Sequence changes in a minibinder against a TetR family regulator domain

The target was a TetR family transcriptional regulator C-terminal domain-containing protein from Streptomyces.

Target sequence: MDSFAALHQWADSYIASQDMLRGGCTFGSLAAEVVKAEPSHRDAVADGFERWQALFRRGLSKMRERGELRPEADPAALAHLLTAAFQGGALLDQAAEDSTPLRDALYGALAYIESLAVEG

Starting binder sequence: MEESEERSEGKYLALKILIRGMDRAIEYVEDVGFDELGDEEREKALKKASDELVEEMIEEAKEKDIDSELVEKAAAGLRFFLRPLYYFDVQ

A model of the two together, with the target as the first chain:
Amino acid sequence: MDSFAALHQWADSYIASQDMLRGGCTFGSLAAEVVKAEPSHRDAVADGFERWQALFRRGLSKMRERGELRPEADPAALAHLLTAAFQGGALLDQAAEDSTPLRDALYGALAYIESLAVEG
Amino acid sequence: MEESEERSEGKYLALKILIRGMDRAIEYVEDVGFDELGDEEREKALKKASDELVEEMIEEAKEKDIDSELVEKAAAGLRFFLRPLYYFDVQ
Repeated sequence: MDSFAALHQWADSYIASQDMLRGGCTFGSLAAEVVKAEPSHRDAVADGFERWQALFRRGLSKMRERGELRPEADPAALAHLLTAAFQGGALLDQAAEDSTPLRDALYGALAYIESLAVEG
Repeated sequence: MEESEERSEGKYLALKILIRGMDRAIEYVEDVGFDELGDEEREKALKKASDELVEEMIEEAKEKDIDSELVEKAAAGLRFFLRPLYYFDVQ
């Protein structure tokens, strides 16, 4: 699904998944450990982040193609934003044992993306 | 080999297995045609994919003697990756 409603449902699904979030880690924390231990593995880390970014980029590109986002919206930049918001928000959520940082990060990213919507 | 080097290699192997799981998840979504499923069918397919792909990851990790804590981290990562596949058109 590739709409503003789908983006909110996706964000809310993580916010609701506190047991899963606190019982494990997202891709980002494992990736950071790998790069610190052996910088030459950075290509594998980049590959993993690209898989995340590609999902968002494809959906956002289709929204722009359908005229839901303004032509100047940049799906690649927005995919970076969403990926960073999730990974960083999840880390803060885990550290605080509180869903507020994740919700704030994801909703902030969504608010910016919605600011690029085509009205009407 | 030293304990810190063994942990570093285990983390790398867990990451590679996780990335392979991500690729398998994308293939699964494309093969099933998630875009053509209703919400109930998508949720069932996502749960099935999550269970099967995580199990495959765990079995590969056991074969490679990867620390169980790292396997759990990779499994969580794959489950989080599967969420966008339900909501976004990947084709």

All structures and effects on binding described here were computed, not measured.

Round 1 changed the binder's third helix with Phe81→Gln and Pro84→Met. Both original residues touched target Trp52 and Leu55, with Phe81 also reaching Arg51 and Pro84 reaching Trp10. Predicted affinity fell, and the starting design remained the template. Met84 added target Phe56, but Gln81 kept only Trp52, suggesting that a polar amide covered this largely hydrophobic patch poorly.

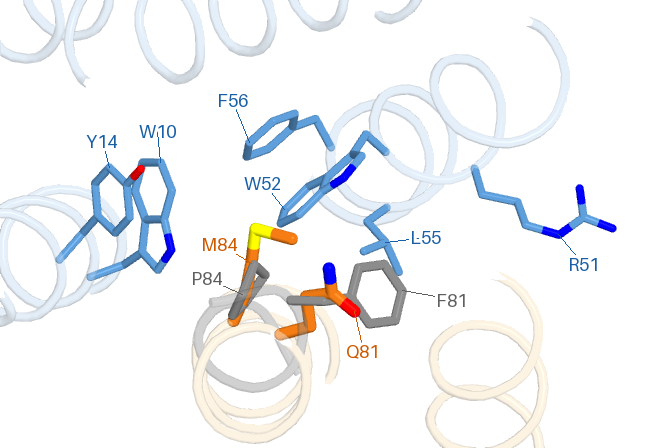
Pro84→Met and Phe81→Gln near target Trp10, Trp52 and Leu55, with old side chains gray, new ones orange and target residues blue. In every panel, a dashed line is a polar contact in that particular model; the description keeps to bonds found in a majority of the models.

Round 2 paired Lys11→Leu, in the first helix, with Pro84→Thr. Lys11 had formed a salt bridge with target Glu33, while Pro84 lay against Trp10, Trp52 and Leu55. The modelled interaction got stronger, and both changes were kept. Leu11 touched target Glu33 and Val34, and binder Arg7 took over the salt bridge. Thr84 added a hydrogen bond to target Trp10 and contact with Phe56. Either site may have helped, and removing proline may also have steadied the helix.

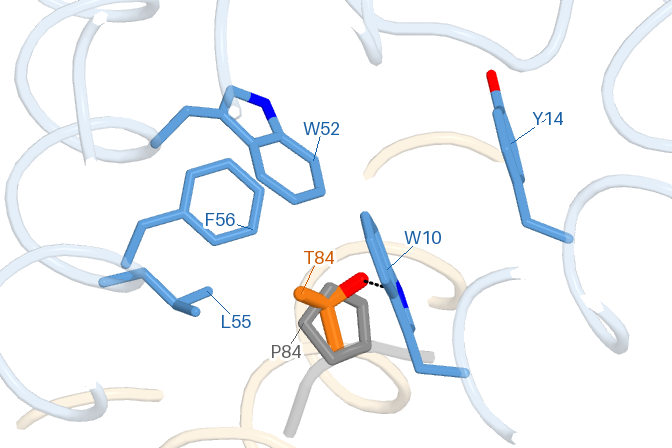
Pro84→Thr beside target Trp10, Trp52, Leu55 and Phe56.

Round 3 introduced Tyr12→Gln and Thr84→Met. Tyr12 had rested on target His41 and Ala44, and Thr84 was hydrogen-bonded to Trp10. The variant was predicted to bind worse and was discarded. Gln12 hydrogen-bonded to target His41 but left Ala44, and Met84 lost Trp10 altogether. The new bond apparently did not repay those losses.

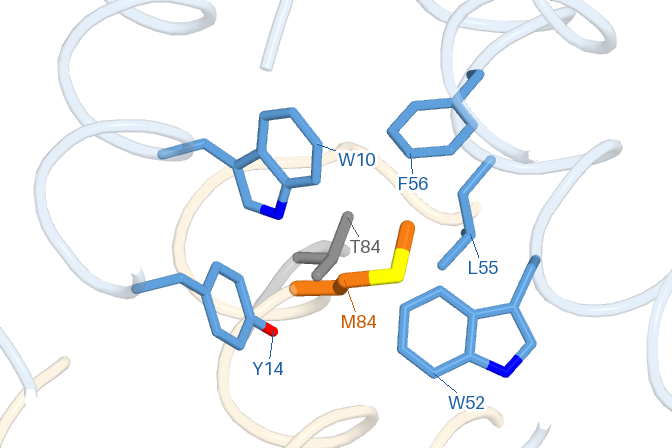
Thr84→Met near target Trp10, Trp52, Leu55 and Phe56.

In round 4, Asp23→Gly and Glu30→Gly replaced first-helix residues that formed salt bridges with target Arg51 and Arg58, respectively. Predicted binding was weaker, so the template stood. Gly23 only grazed target Arg51, and Gly30 had no lasting contact. Lost charge pairing is a likely cause, although glycine also tends to destabilize helices.

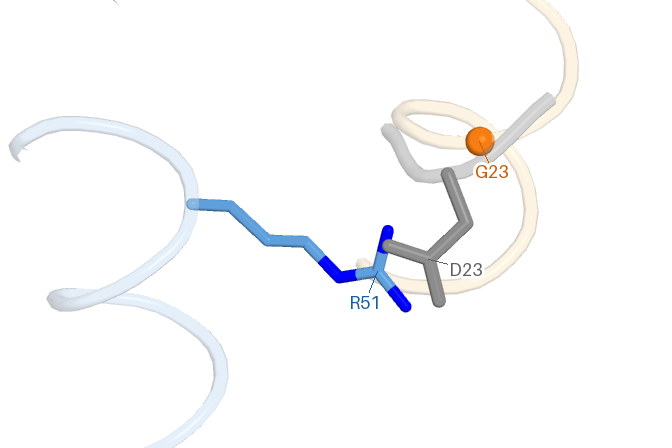
Asp23→Gly opposite target Arg51.

Round 5 combined Leu15→Trp and Arg83→Gln. Leu15 sat among target Phe27, Leu30, Val34, Ala44 and Val45, whereas Arg83 merely brushed Ser13 and Ser17. Predicted affinity rose, and this design became the template. Trp15 kept those neighbours, added target Ala31 and Gly48, and hydrogen-bonded to the Ala44 backbone, while Gln83 settled against Met20. The indole plausibly filled a hydrophobic hollow more completely, though it was not tested alone.

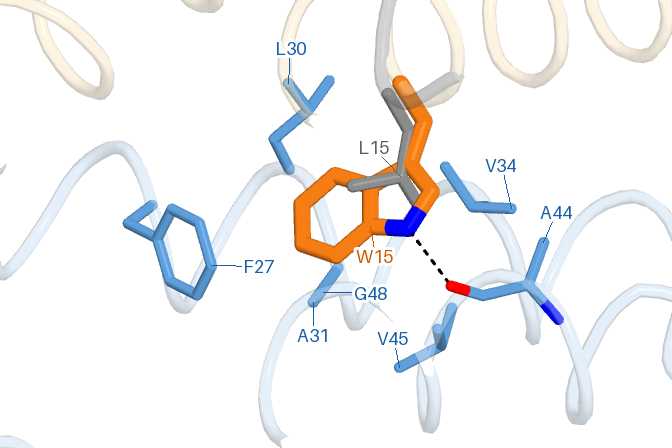
Leu15→Trp among target Phe27, Leu30, Ala31, Val34, Ala44, Val45 and Gly48.

Round 6 comprised Arg7→Met, Asp23→Val, Phe80→His and Phe88→Tyr. Arg7 and Asp23 had paired with target Glu33 and Arg51. Phe80 occupied a target pocket formed by Tyr14, Met20, Gly23, Gly24, Trp52 and Phe86, and Phe88, in the binder's tail, touched Met1, Trp10, Leu55 and Phe56. The set was predicted to be damaging and was dropped. Both salt bridges vanished, His80 lost target Phe86, and Tyr88 left Trp10 and Phe56 to hydrogen-bond with Arg58. Any of these losses could have contributed.

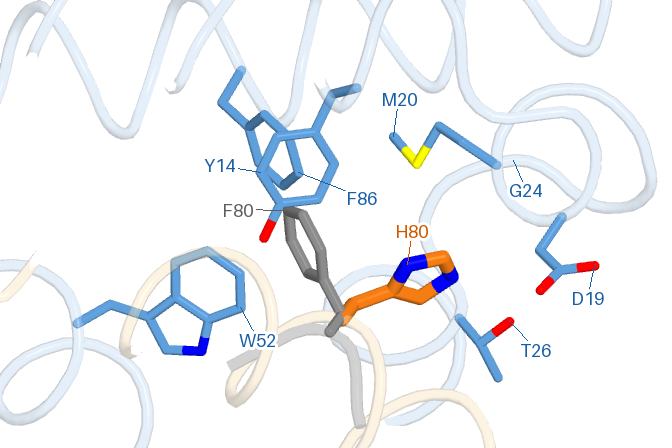
Phe80→His near target Tyr14, Met20, Trp52 and Phe86.

Round 7 tested Lys73→Leu with Phe80→Tyr, the latter in the same pocket. Lys73, in the third helix, had lain along target Thr26 and Leu30 and formed a salt bridge with Glu33. Predicted affinity fell sharply, and neither change was retained. Leu73 touched only target Cys25, while Tyr80 gained Trp10 but lost Met20, both glycines and Phe86. The pocket may have had no room for a hydroxyl.

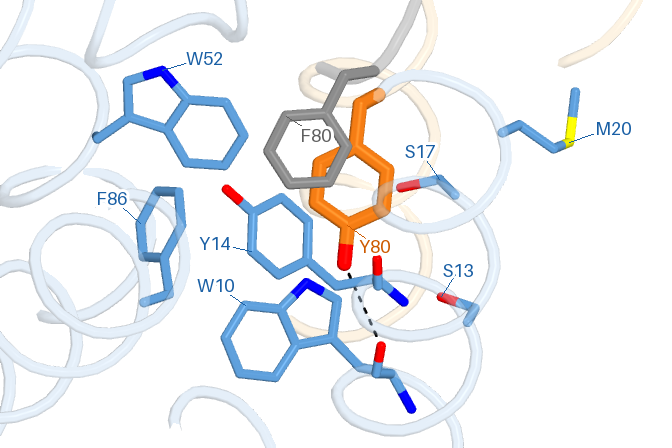
Phe80→Tyr near target Trp10, Tyr14, Met20, Trp52 and Phe86.

Round 8 brought Ser8→Ala, Glu9→Arg, Leu46→Ile and Lys73→Met. Ser8 touched target Ala37 and Lys73 contacted Thr26, Leu30 and Glu33, while the other two had no stable target contact. The design was predicted to bind better, and all four changes were carried forward. Ala8 stayed on target Ala37, and Arg9 and Ile46 remained off the interface. Met73 gave up the salt bridge but lay along target Thr26, Ser29 and Leu30. An unbranched nonpolar chain may suit that surface, and alanine favours helices, but the contributions were not separated.

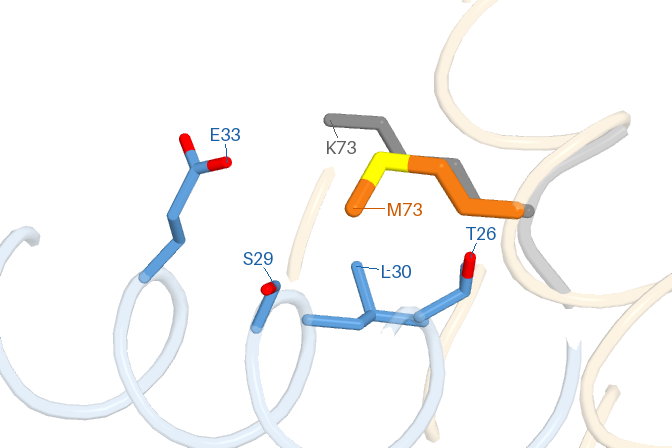
Lys73→Met beside target Thr26, Ser29, Leu30 and Glu33.

Round 9 made Asp23→Ser and Asp89→Asn. Asp23 paired with target Arg51, and Asp89, in the tail, sat close to the like-charged target Asp2. The modelled interaction got much weaker, leaving the template unchanged. Ser23 held target Arg51 by only a hydrogen bond, Asn89 grazed Lys62, and binder Ile19 moved off Asp47 and Gly48. Losing the salt bridge may have outweighed any relief of repulsion, but the contacts do not explain so large a drop.

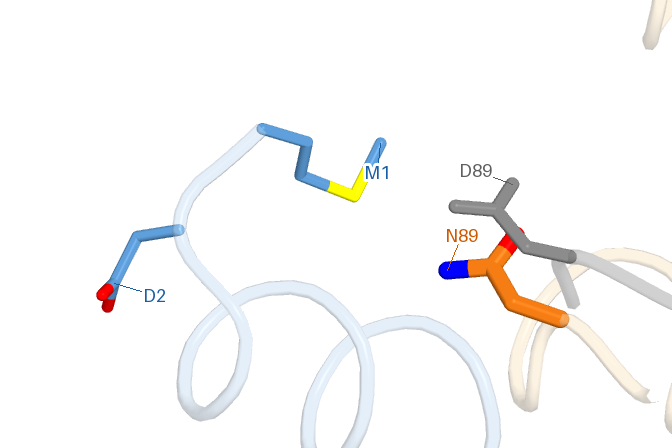
Asp89→Asn near target Met1 and Asp2.

Round 10 joined Phe80→Ala with Tyr87→Trp. Phe80 filled its pocket, and Tyr87, further along the third helix, lay on target Gln9, Trp10 and Ser13, hydrogen-bonding to the serine. Predicted binding was weaker, and the pair was set aside. Trp87 preserved those contacts, whereas Ala80 reached only target Gly23 and Trp52, making an underfilled pocket the likelier cause.

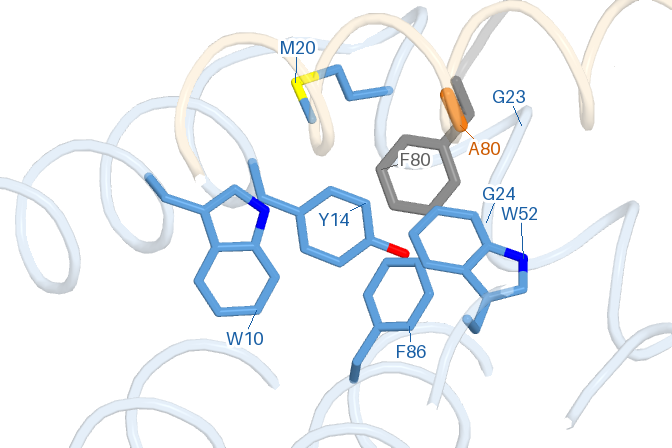
Phe80→Ala near target Tyr14, Met20, Gly23, Trp52 and Phe86.

Round 11 combined Leu11→Phe, Lys16→Ala, Asp23→Glu and Tyr87→Trp. Leu11 touched target Glu33 and Val34, Lys16 skimmed Ala44, Asp23 paired with Arg51, and Tyr87 bonded to Ser13. Predicted affinity fell, and the changes were rejected. The binder shifted on the target. Phe11 added target Leu30, Ala16 made no lasting contact and Glu23 kept the salt bridge, but Trp87 lost Ser13 and binder Arg7 lost Glu33. The larger rings may have disturbed the fit.

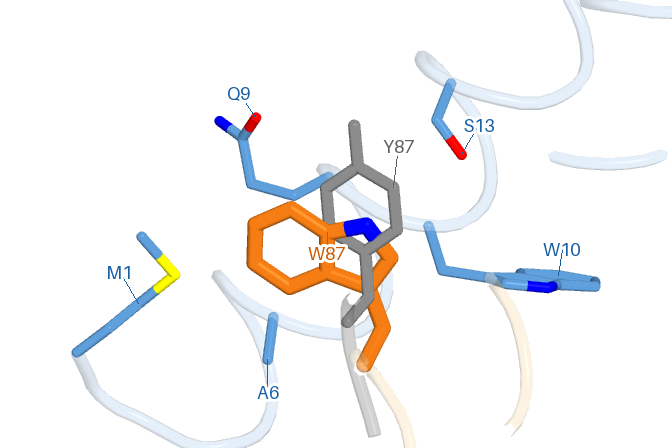
Tyr87→Trp near target Met1, Ala6, Gln9, Trp10 and Ser13.

Round 12 applied Phe80→Tyr and Tyr87→Trp, altering the residues in the target's Phe86 pocket and on its Ser13. The variant was predicted to bind far worse and was not kept. Tyr80 retained only target Tyr14 and Trp52, and Trp87 exchanged Ser13 for Ala6. Both Tyr80 variants thus suffered large predicted losses, consistent with a pocket that accepts the hydroxyl poorly.

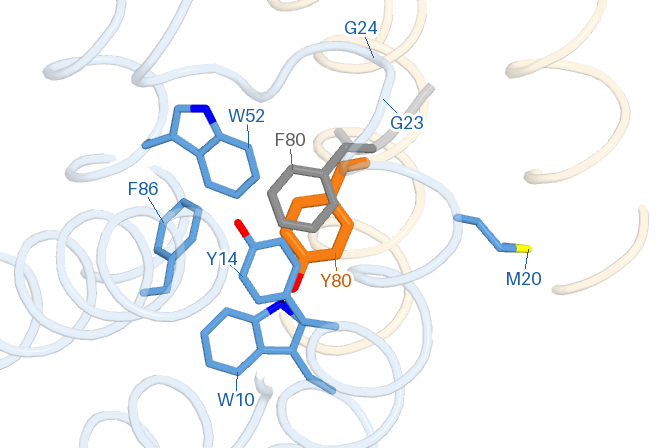
Phe80→Tyr near target Tyr14, Met20, Trp52 and Phe86.

Round 13 combined Leu11→Phe with Phe88→Tyr, Asp89→Ala and Gln91→Leu in the tail. Leu11 touched target Glu33 and Val34, Phe88 lay on the Trp10 patch, Asp89 neighboured Asp2, and the Gln91 backbone bonded to Lys62. The set was predicted to be tolerated, with affinity about unchanged, and the template stayed. In a shifted pose, Phe11 reached target Phe27, Leu30 and Ala31, while binder Trp15 lost the last two. Tyr88 kept target Trp10, Leu55 and Phe56, and Ala89 and Leu91 made backbone hydrogen bonds to Arg58 and Arg66. Gains and losses seemingly balanced.

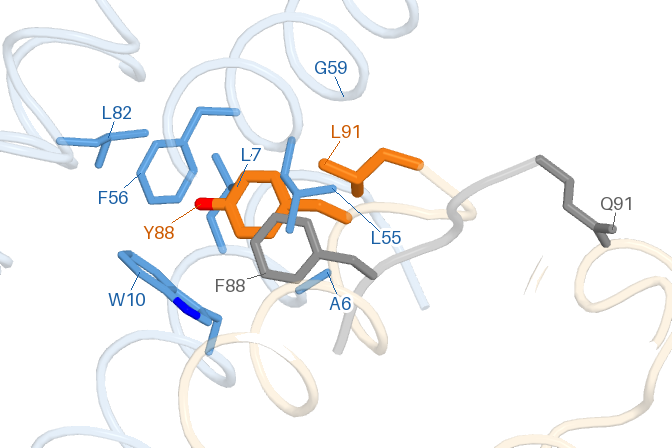
Phe88→Tyr and Gln91→Leu near target Leu7, Trp10, Leu55, Phe56 and Gly59.

Round 14 introduced Phe80→Met and Phe81→Leu, replacing the pocket residue and its neighbour, which touched target Trp52. The modelled interaction weakened, and both were discarded. Met80 kept target Trp52 and Phe86 but lost Met20 and the glycines, while Leu81 added Leu55. Hydrophobicity alone may not have replaced the flat rings.

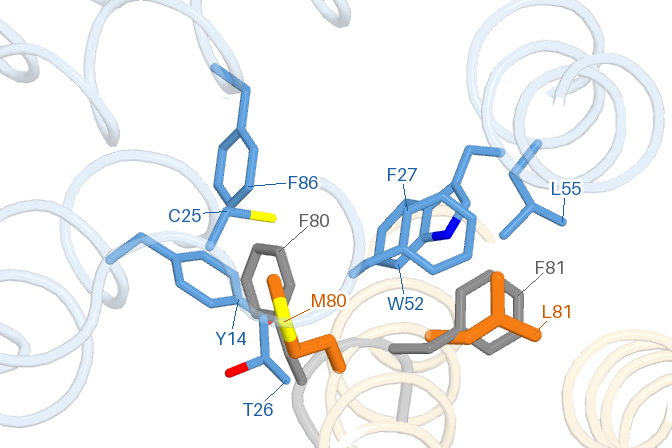
Phe80→Met and Phe81→Leu near target Tyr14, Trp52, Leu55 and Phe86.

Round 15 comprised Asp23→Glu, Glu72→Met, Ala76→Leu and Val90→Ile. Asp23 paired with target Arg51, Glu72 had no stable contact, Ala76 touched Thr26, and the Val90 backbone bonded to Arg58. The combination was predicted to be strongly damaging and was dropped. Glu23 kept the salt bridge and Met72 stayed clear, but Leu76 met target Leu21 instead of Thr26, and Ile90 only brushed Arg66. Binder Met73 and Phe80 also lost contacts, so the bulkier Leu76 may have displaced the third helix.

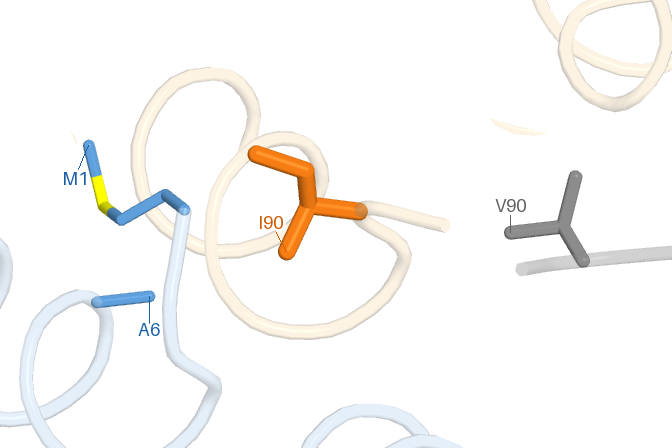
Val90→Ile near target Met1 and Ala6, with the old binder laid onto the new pose.

Round 16 made Leu11→Val and Tyr87→Phe. Leu11 contacted target Glu33 and Val34, and Tyr87 hydrogen-bonded to Ser13. Predicted affinity declined, so the template was retained. Val11 added target Leu30, but Phe87, lacking the hydroxyl, lost Ser13 and touched Ala6. That missing bond, or valine's poor helix propensity, could account for the result.

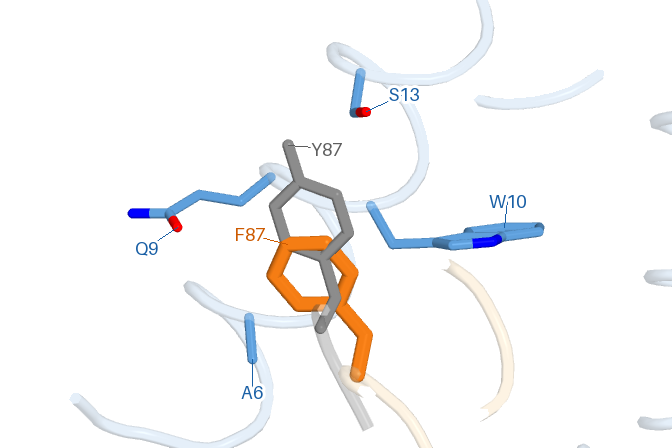
Tyr87→Phe near target Ala6, Gln9, Trp10 and Ser13.

Round 17 paired Tyr12→Gly with Phe88→Met. Tyr12 rested on target His41 and Ala44, and Phe88 on Met1, Trp10, Leu55 and Phe56. Predicted binding was much weaker, and neither change was adopted. Met88 kept most of its patch, exchanging target Met1 for Leu7, whereas Gly12 scarcely reached His41. Removing the tyrosine ring and placing glycine in a helix was probably the larger cost.

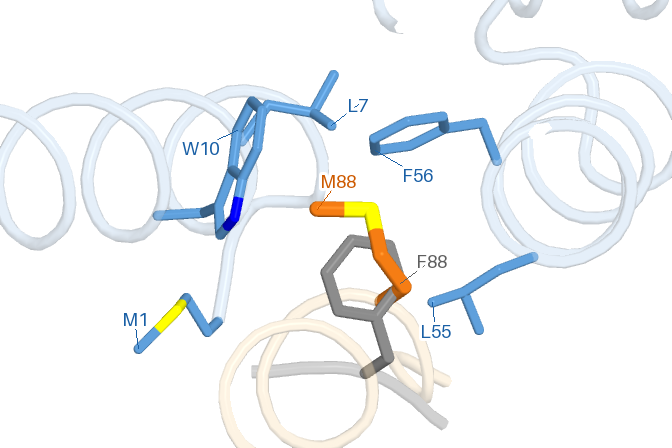
Phe88→Met near target Met1, Leu7, Trp10, Leu55 and Phe56.

The best design overall came from round 8 and was predicted to bind far better than the starting design, with a confidently modelled interface. It carried Ser8→Ala, Glu9→Arg, Lys11→Leu, Leu15→Trp, Leu46→Ile, Lys73→Met, Arg83→Gln and Pro84→Thr.

Final binder sequence: MEESEERARGLYLAWKILIRGMDRAIEYVEDVGFDELGDEEREKAIKKASDELVEEMIEEAKEKDIDSELVEMAAAGLRFFLQTLYYFDVQ

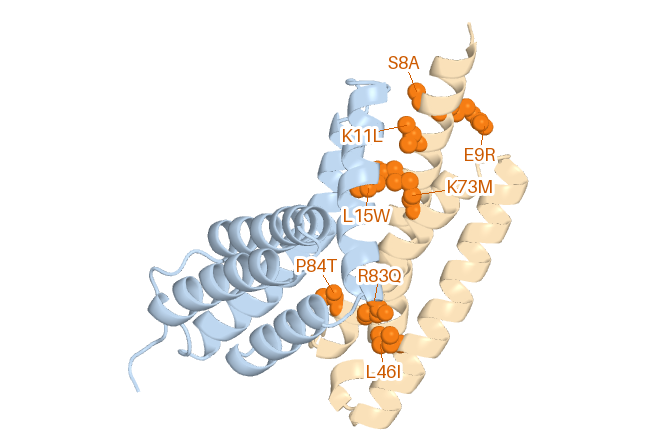
The final complex, with the target pale blue, the binder pale orange and side chains that differ from the start as orange spheres.

Although no change was tested alone, the predictions favoured a binder that covers this target's hydrophobic surfaces with two helices. On the first, they favoured tryptophan at position 15 between target Phe27 and Ala44, leucine at 11 against Val34, and tyrosine at 12 against His41. Arginine at 7 and aspartate at 23 supplied opposite charges for target Glu33 and Arg51.

On the third helix, they favoured phenylalanine at 80 in the pocket bounded by target Tyr14, Met20, Trp52 and Phe86, and at 81 against Trp52. Methionine at 73 and a small residue at 76 suited the target's Thr26 surface, while threonine at 84 and tyrosine at 87 combined packing with hydrogen bonds to target Trp10 and Ser13. The tail allowed some variation, with an aromatic ring at 88 on target Trp10 and Phe56. The predictions argued against replacing binder Phe80, especially with tyrosine, and against added bulk at 76, loss of the acid at 23, and glycine at helical contact positions.